The starting design is a 119-residue nanobody that sits against a helix and neighboring strands of a bacterial carbonic anhydrase. Every structure and outcome here is predicted from computer models of the two proteins together, not measured.

Target sequence: MAKGKFGTSINCMDGRVQLPMIDWMKENFGVDYVDMVTEPGPDKIVSSCSPGRLRGIQEKVKISVDKHGSKHVVIAGHDDCAGHPVSREKHIEDIKAAMQVIKGWGLPVSIYGVWINSAWQVELIDTIEAA

Starting binder sequence: EVQLVESGGGLVQPGGSLRLSCAASGFIFSFYVMSWVRQAPGKGLEWIGRINLISQTEYNPSLKSLVTISRDNSKNTLYLQMNSLRAEDTATYYCARGALSNYSAYDIWGQGTTVTVSS

The predicted pose of the binder on its target:
Amino acid sequence: MAKGKFGTSINCMDGRVQLPMIDWMKENFGVDYVDMVTEPGPDKIVSSCSPGRLRGIQEKVKISVDKHGSKHVVIAGHDDCAGHPVSREKHIEDIKAAMQVIKGWGLPVSIYGVWINSAWQVELIDTIEAA
Amino acid sequence: EVQLVESGGGLVQPGGSLRLSCAASGFIFSFYVMSWVRQAPGKGLEWIGRINLISQTEYNPSLKSLVTISRDNSKNTLYLQMNSLRAEDTATYYCARGALSNYSAYDIWGQGTTVTVSS
């Protein structure tokens, strides 16, 4: 078991969002480290249930939960996302849909949907508490 | 409109206890880190502590043995329990909502409730 408290973030590979997400999770969940599971536009990927890319994300999240003890999984969309160039409203729809997909994985975690705005601030959209 | 309203202040004797409440409205209370801060007469602001989204608390080390912060998300209410009060704990007590970009910064403040510890 790795030392310290871990959280899991599913966010875009875009470099502008990495530190804001890490800082937000450390502040709000008291974790020491954040496992960054990245894809271009992962709110789109997870919400669309694309089998190949979704499985890769799911496997990394399961490692974070099972091997690192993560209790908190975040799914993020962000402003100016090249991998998902749509409105904030559409991003929020996809974030919420992705949360339901992640819930379906049956992991013992709380799930958080977030939007990273044009000022690179994390806005909490919705939560699903662990069962 | 976004509001924080503190209550429960008053006069209390040294060694006594008091529970302050902070009622939140106009925003999703459970989404925010919340803090208590106090200001003694003629003094600067003194951070008491904060409570995060999963109810983990962090306290000013000089006050840790005297205070307990809790939250009830179903009632949109933040609490401060204070014990073994001393005259130096006389202050106006504020609740504050943590800012999006820095949880040690506060974007919404209550009007405060005054606690007087006197014989």

Residues are numbered sequentially along each chain, not by an antibody scheme. In the binder's CDR1, F31 rests on target strand residues L124 and I125. In CDR2, N52 touches target N28 and hydrogen-bonds to its backbone, L53 lies against target W24, N28 and F29, and I54 meets target F29 and H72. In CDR3, L100 and S101 contact target Q121, while Y103 leans on E27 of the target helix.

Each trial makes one swap in the parent, the best design up to that point.

## Trial 1: I54T

What happens when I54T puts a threonine in CDR2?

The variant ranks lower, so the starting design remains the parent. Isoleucine lies against the rings of target F29 and H72, whereas the threonine variant cannot be placed reliably. A smaller, more polar side chain probably covers those rings less well.

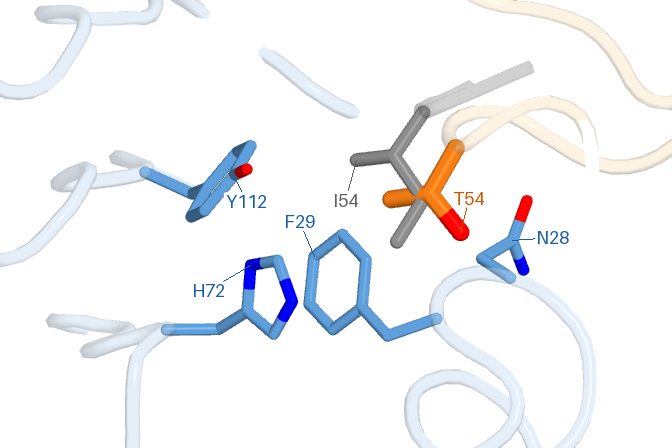
The I54T swap near target N28, F29, H72 and Y112, with the old side chain gray, the new one orange and target residues blue. Throughout, dashed lines are the polar contacts of just the one model drawn; the discussion ignores those that don't recur across predictions.

## Trial 2: S101G

How does the design fare when S101G removes a CDR3 side chain?

It ranks far higher and becomes the parent. Serine rests against target Q121, which glycine only grazes, and binder L53 loses its contact with target W24. These contacts do not explain the gain. Glycine may allow a loop shape that is harder for other residues to adopt.

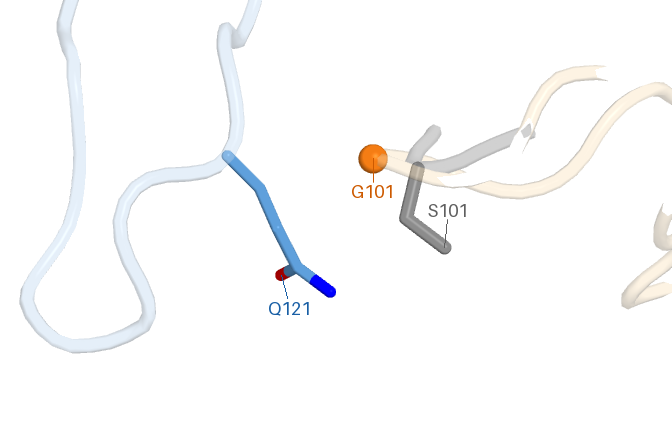
The S101G swap beside target Q121.

## Trial 3: Y103R

What does a positive charge in CDR3, from Y103R, do?

Binding is predicted to be weaker, and the parent stays. Tyrosine lies against target E27, but arginine finds no lasting contact, and a salt bridge from binder R50 to E27 disappears. Although arginine can pair with glutamate, here it may disturb an existing pair while giving up the ring's packing.

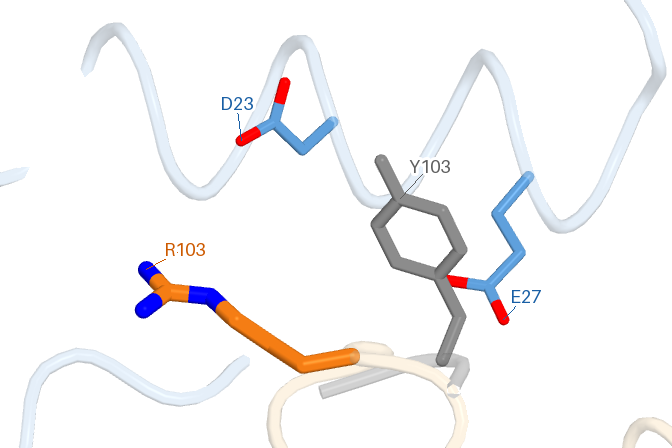
The Y103R swap with target D23 and E27.

## Trial 4: I54H

Where does I54H, a histidine in CDR2, place the design?

It ranks far lower and is dropped. The parent's contacts with target F29 and H72 give way to an uncertain binding arrangement. Taken with threonine, this suggests that the site prefers a nonpolar side chain, and that a rigid polar ring fits especially poorly.

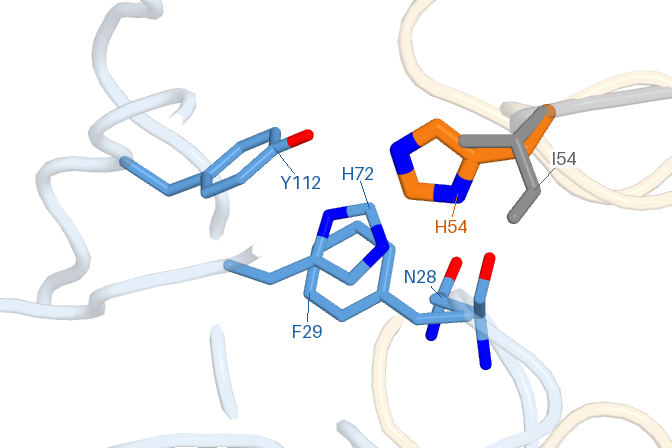
The I54H variant laid onto the parent's pose, with target N28, F29, H72 and Y112.

## Trial 5: L53F

What follows when L53F brings an aromatic ring into CDR2?

By the score, the variant is far inferior, so leucine stays. L53 sits against target N28 and F29, and its backbone hydrogen-bonds to that of N28. With phenylalanine there is no dependable model of the complex. Both residues are hydrophobic, so the ring's bulk or shape is the likely problem.

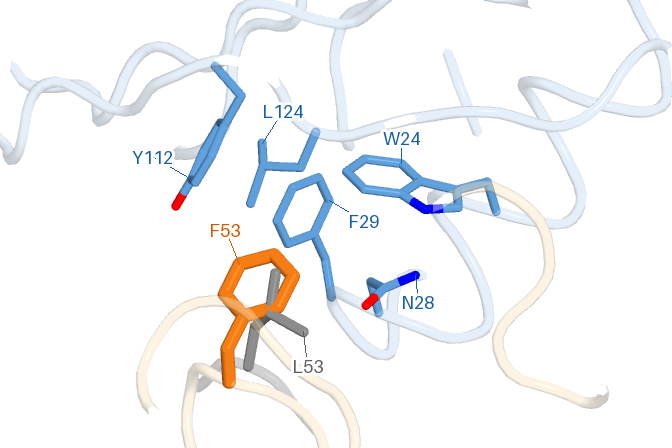
The L53F swap among target W24, N28, F29, Y112 and L124.

## Trial 6: L53Q

How does a flexible polar side chain, L53Q, compare at the same position?

This variant is predicted to bind far more weakly than the parent and is set aside. Its placement is too uncertain to show what replaces leucine's contacts with target N28 and F29. Burying an amide beside F29 without hydrogen-bond partners could be costly.

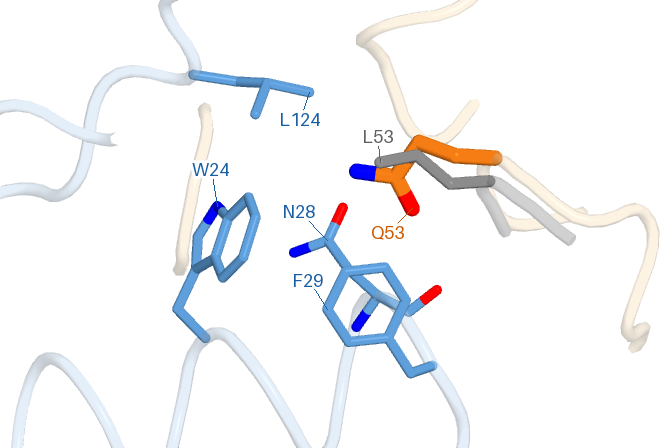
The L53Q variant laid onto the parent's pose, with target W24, N28, F29 and L124.

## Trial 7: Y103H

What comes of exchanging one CDR3 ring for another with Y103H?

The design ranks lower, and tyrosine is retained. Histidine still touches target E27, but binder L53 loses both its backbone hydrogen bond with target N28 and its contact with F29. The smaller ring may seat the nanobody differently, with effects that reach CDR2.

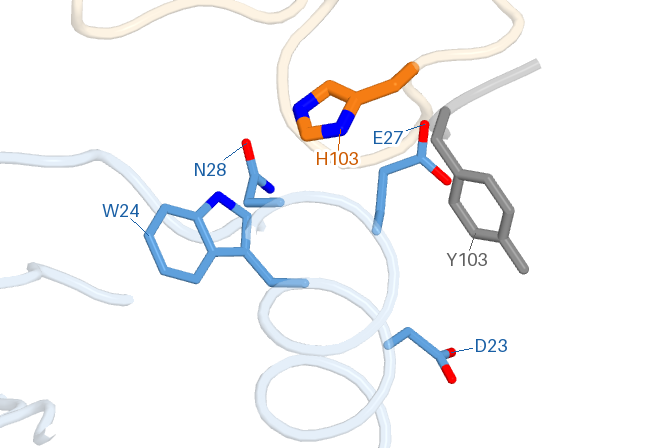
The Y103H swap near target D23, W24, E27 and N28.

## Trial 8: N52T

How does N52T, one small polar residue for another in CDR2, turn out?

It is far inferior by the score, leaving the parent unchanged. Asparagine contacts target N28 and hydrogen-bonds to its backbone, while the threonine variant has no trustworthy placement. Threonine's hydroxyl may lack the reach or direction to make that bond.

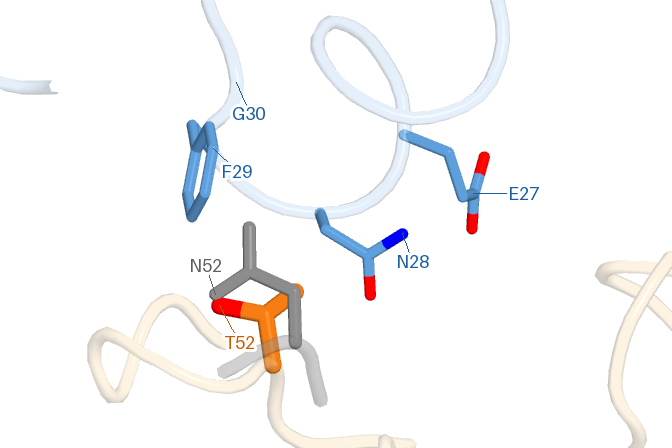
The N52T swap beside target E27, N28, F29 and G30.

## Trial 9: L100P

What is the effect of L100P, a proline in CDR3?

Predicted binding weakens, so the swap is not kept. Leucine's packing against target Q121 is replaced by a hydrogen bond from the proline backbone to Q121, and binder Q56 loses a hydrogen bond to the backbone of target G30. The new bond apparently does not repay those losses.

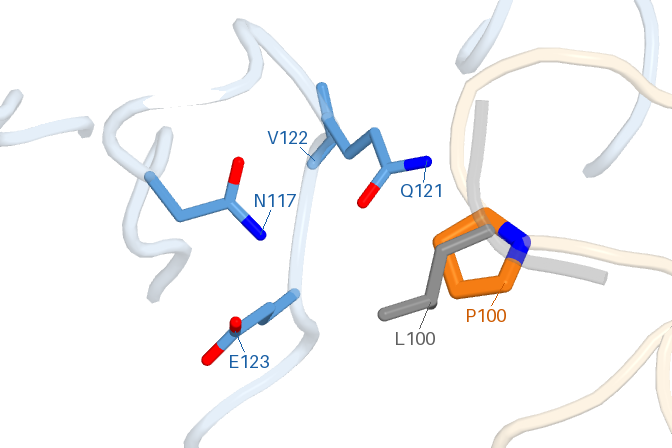
The L100P swap with target N117, Q121, V122 and E123.

## Trial 10: G101D

How does the design respond when G101D adds an acidic side chain to CDR3?

It ranks far below the parent, which keeps its glycine. G101 only brushes target Q121, and the aspartate variant cannot be positioned with confidence. Since serine is also inferior here, the loop may need glycine's small size or flexibility, and charge could add a further penalty.

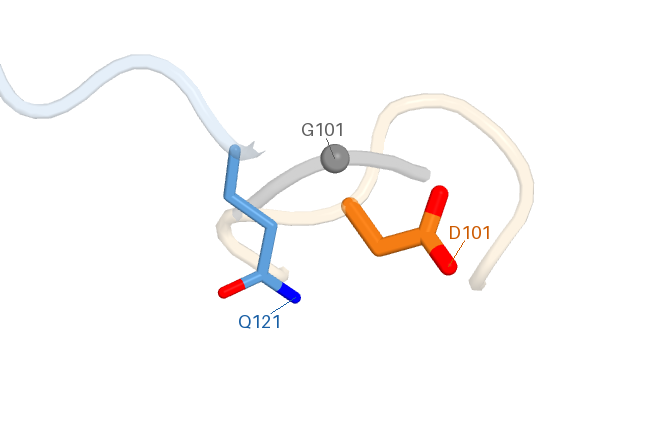
The G101D swap next to target Q121.

## Trial 11: N52Y

What does N52Y, a large aromatic residue in CDR2, bring?

Far weaker binding is predicted, and asparagine stays. No reliable arrangement emerges to replace its packing and hydrogen bond at target N28. With both threonine and tyrosine ranking far lower, the position seems to depend on the particular geometry of a short amide.

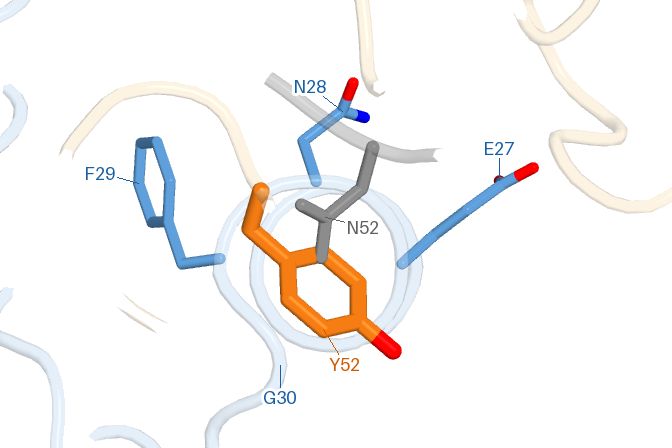
The N52Y swap near target E27, N28, F29 and G30.

## Trial 12: F31Y

What happens when F31Y adds a hydroxyl to a CDR1 ring?

The variant ranks about level with the parent and does not replace it. Tyrosine keeps the contact with target L124 but not I125. Elsewhere, binder Y103 gains a contact with target D23, while binder N52 loses its hydrogen bond to the target N28 backbone. The gain and losses may roughly cancel, which also suggests that this bond is not all N52 provides.

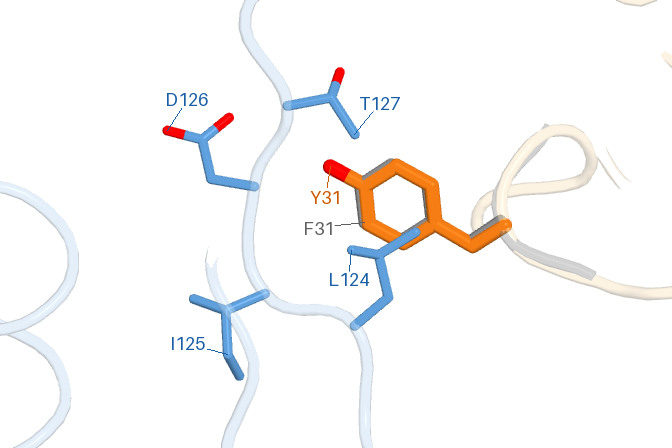
The F31Y swap along target L124, I125, D126 and T127.

## Trial 13: L100N

Where does L100N, an amide of similar size to leucine in CDR3, leave the design?

The variant ranks far lower and is discarded. Leucine lies against target Q121, but with asparagine the modeled complex becomes uncertain. Nonpolar proline costs less at this position, which suggests that hydrocarbon surface matters more than matching leucine's size.

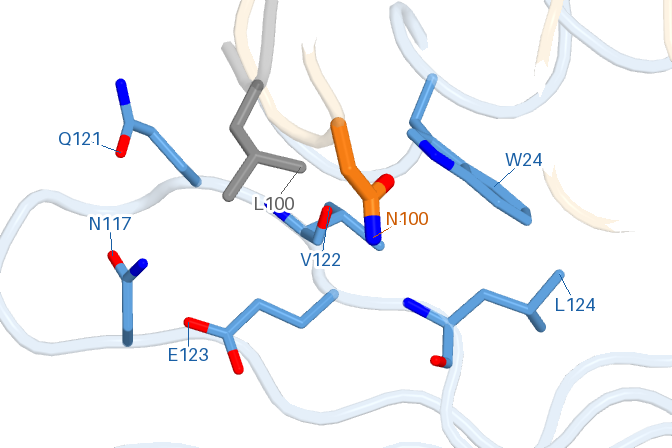
The L100N swap with target W24, N117 and Q121 through L124.

## Trial 14: L53I

What results when L53I moves the branch point of a CDR2 side chain?

The variant is superior by the score and becomes the parent, carrying S101G with it. Isoleucine keeps the contacts with target N28 and F29 and restores the one with W24, although the backbone hydrogen bond with N28 is no longer seen. It probably fits the helix better than leucine while avoiding phenylalanine's bulk and glutamine's polarity.

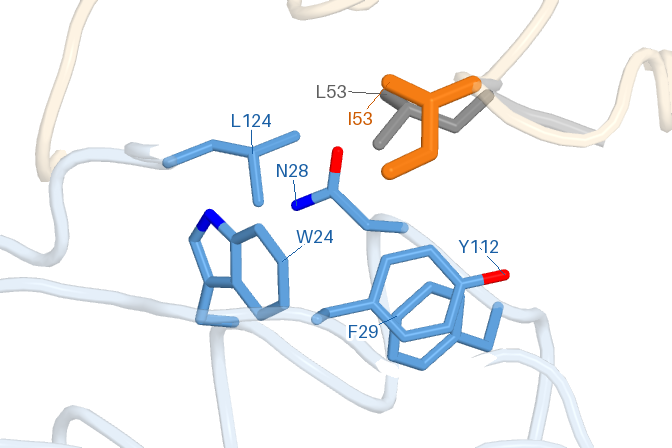
The L53I swap among target W24, N28, F29, Y112 and L124.

## Trial 15: V33I

How does one extra carbon in CDR1, from V33I, affect the design?

It is predicted to bind far more tightly, and the swap is kept. Valine scarcely reaches target E27 and N28, whereas isoleucine settles against both. Binder Y103 also gains a contact with target D23. The longer side chain plausibly fills a gap beside the helix.

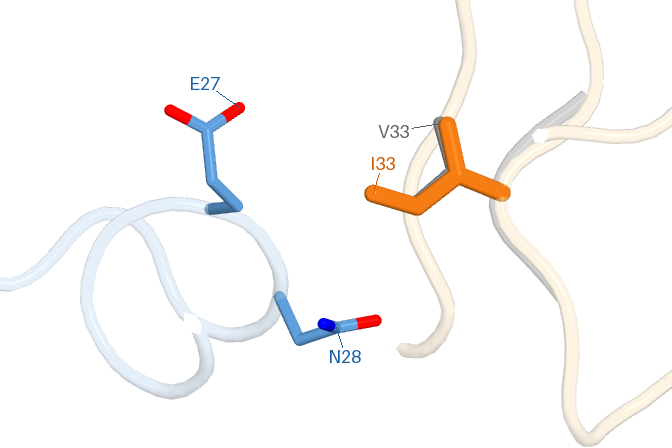
The V33I swap beside target E27 and N28.

## What this target wants from a binder

The best design combines V33I, L53I and S101G. It ranks far higher than the start, and its interface is predicted with confidence.

Final binder sequence: EVQLVESGGGLVQPGGSLRLSCAASGFIFSFYIMSWVRQAPGKGLEWIGRINIISQTEYNPSLKSLVTISRDNSKNTLYLQMNSLRAEDTATYYCARGALGNYSAYDIWGQGTTVTVSS

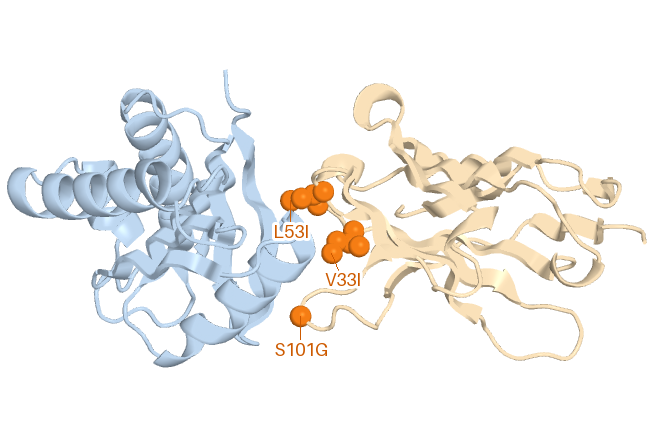
The whole final complex, with the target pale blue, the binder pale orange and the side chains that differ from the start as orange spheres.

The predictions favor branched, nonpolar side chains along the target helix. Binder I33 covers target E27 and N28, I53 covers W24, N28 and F29, and I54 spans F29 and the strand residue H72.

Polar contacts surround this patch. Binder R50 forms a salt bridge with target E27, N52 hydrogen-bonds to the target backbone at E27 and N28, and Q56 does so at F29 and G30. Of these three binder positions only 52 is varied, and it favors asparagine. At binder position 103 the preference is for tyrosine, which lies across target D23, W24 and E27.

Toward the target strands, the models favor leucine at binder position 100 against Q121, followed by glycine at 101. Binder F31 rests on target L124 and I125, and tyrosine serves about equally there.

The predictions argue against polar replacements at binder positions 53, 54 and 100, rings at 52 through 54, threonine at 52, proline at 100, serine or aspartate at 101, and arginine or histidine at 103.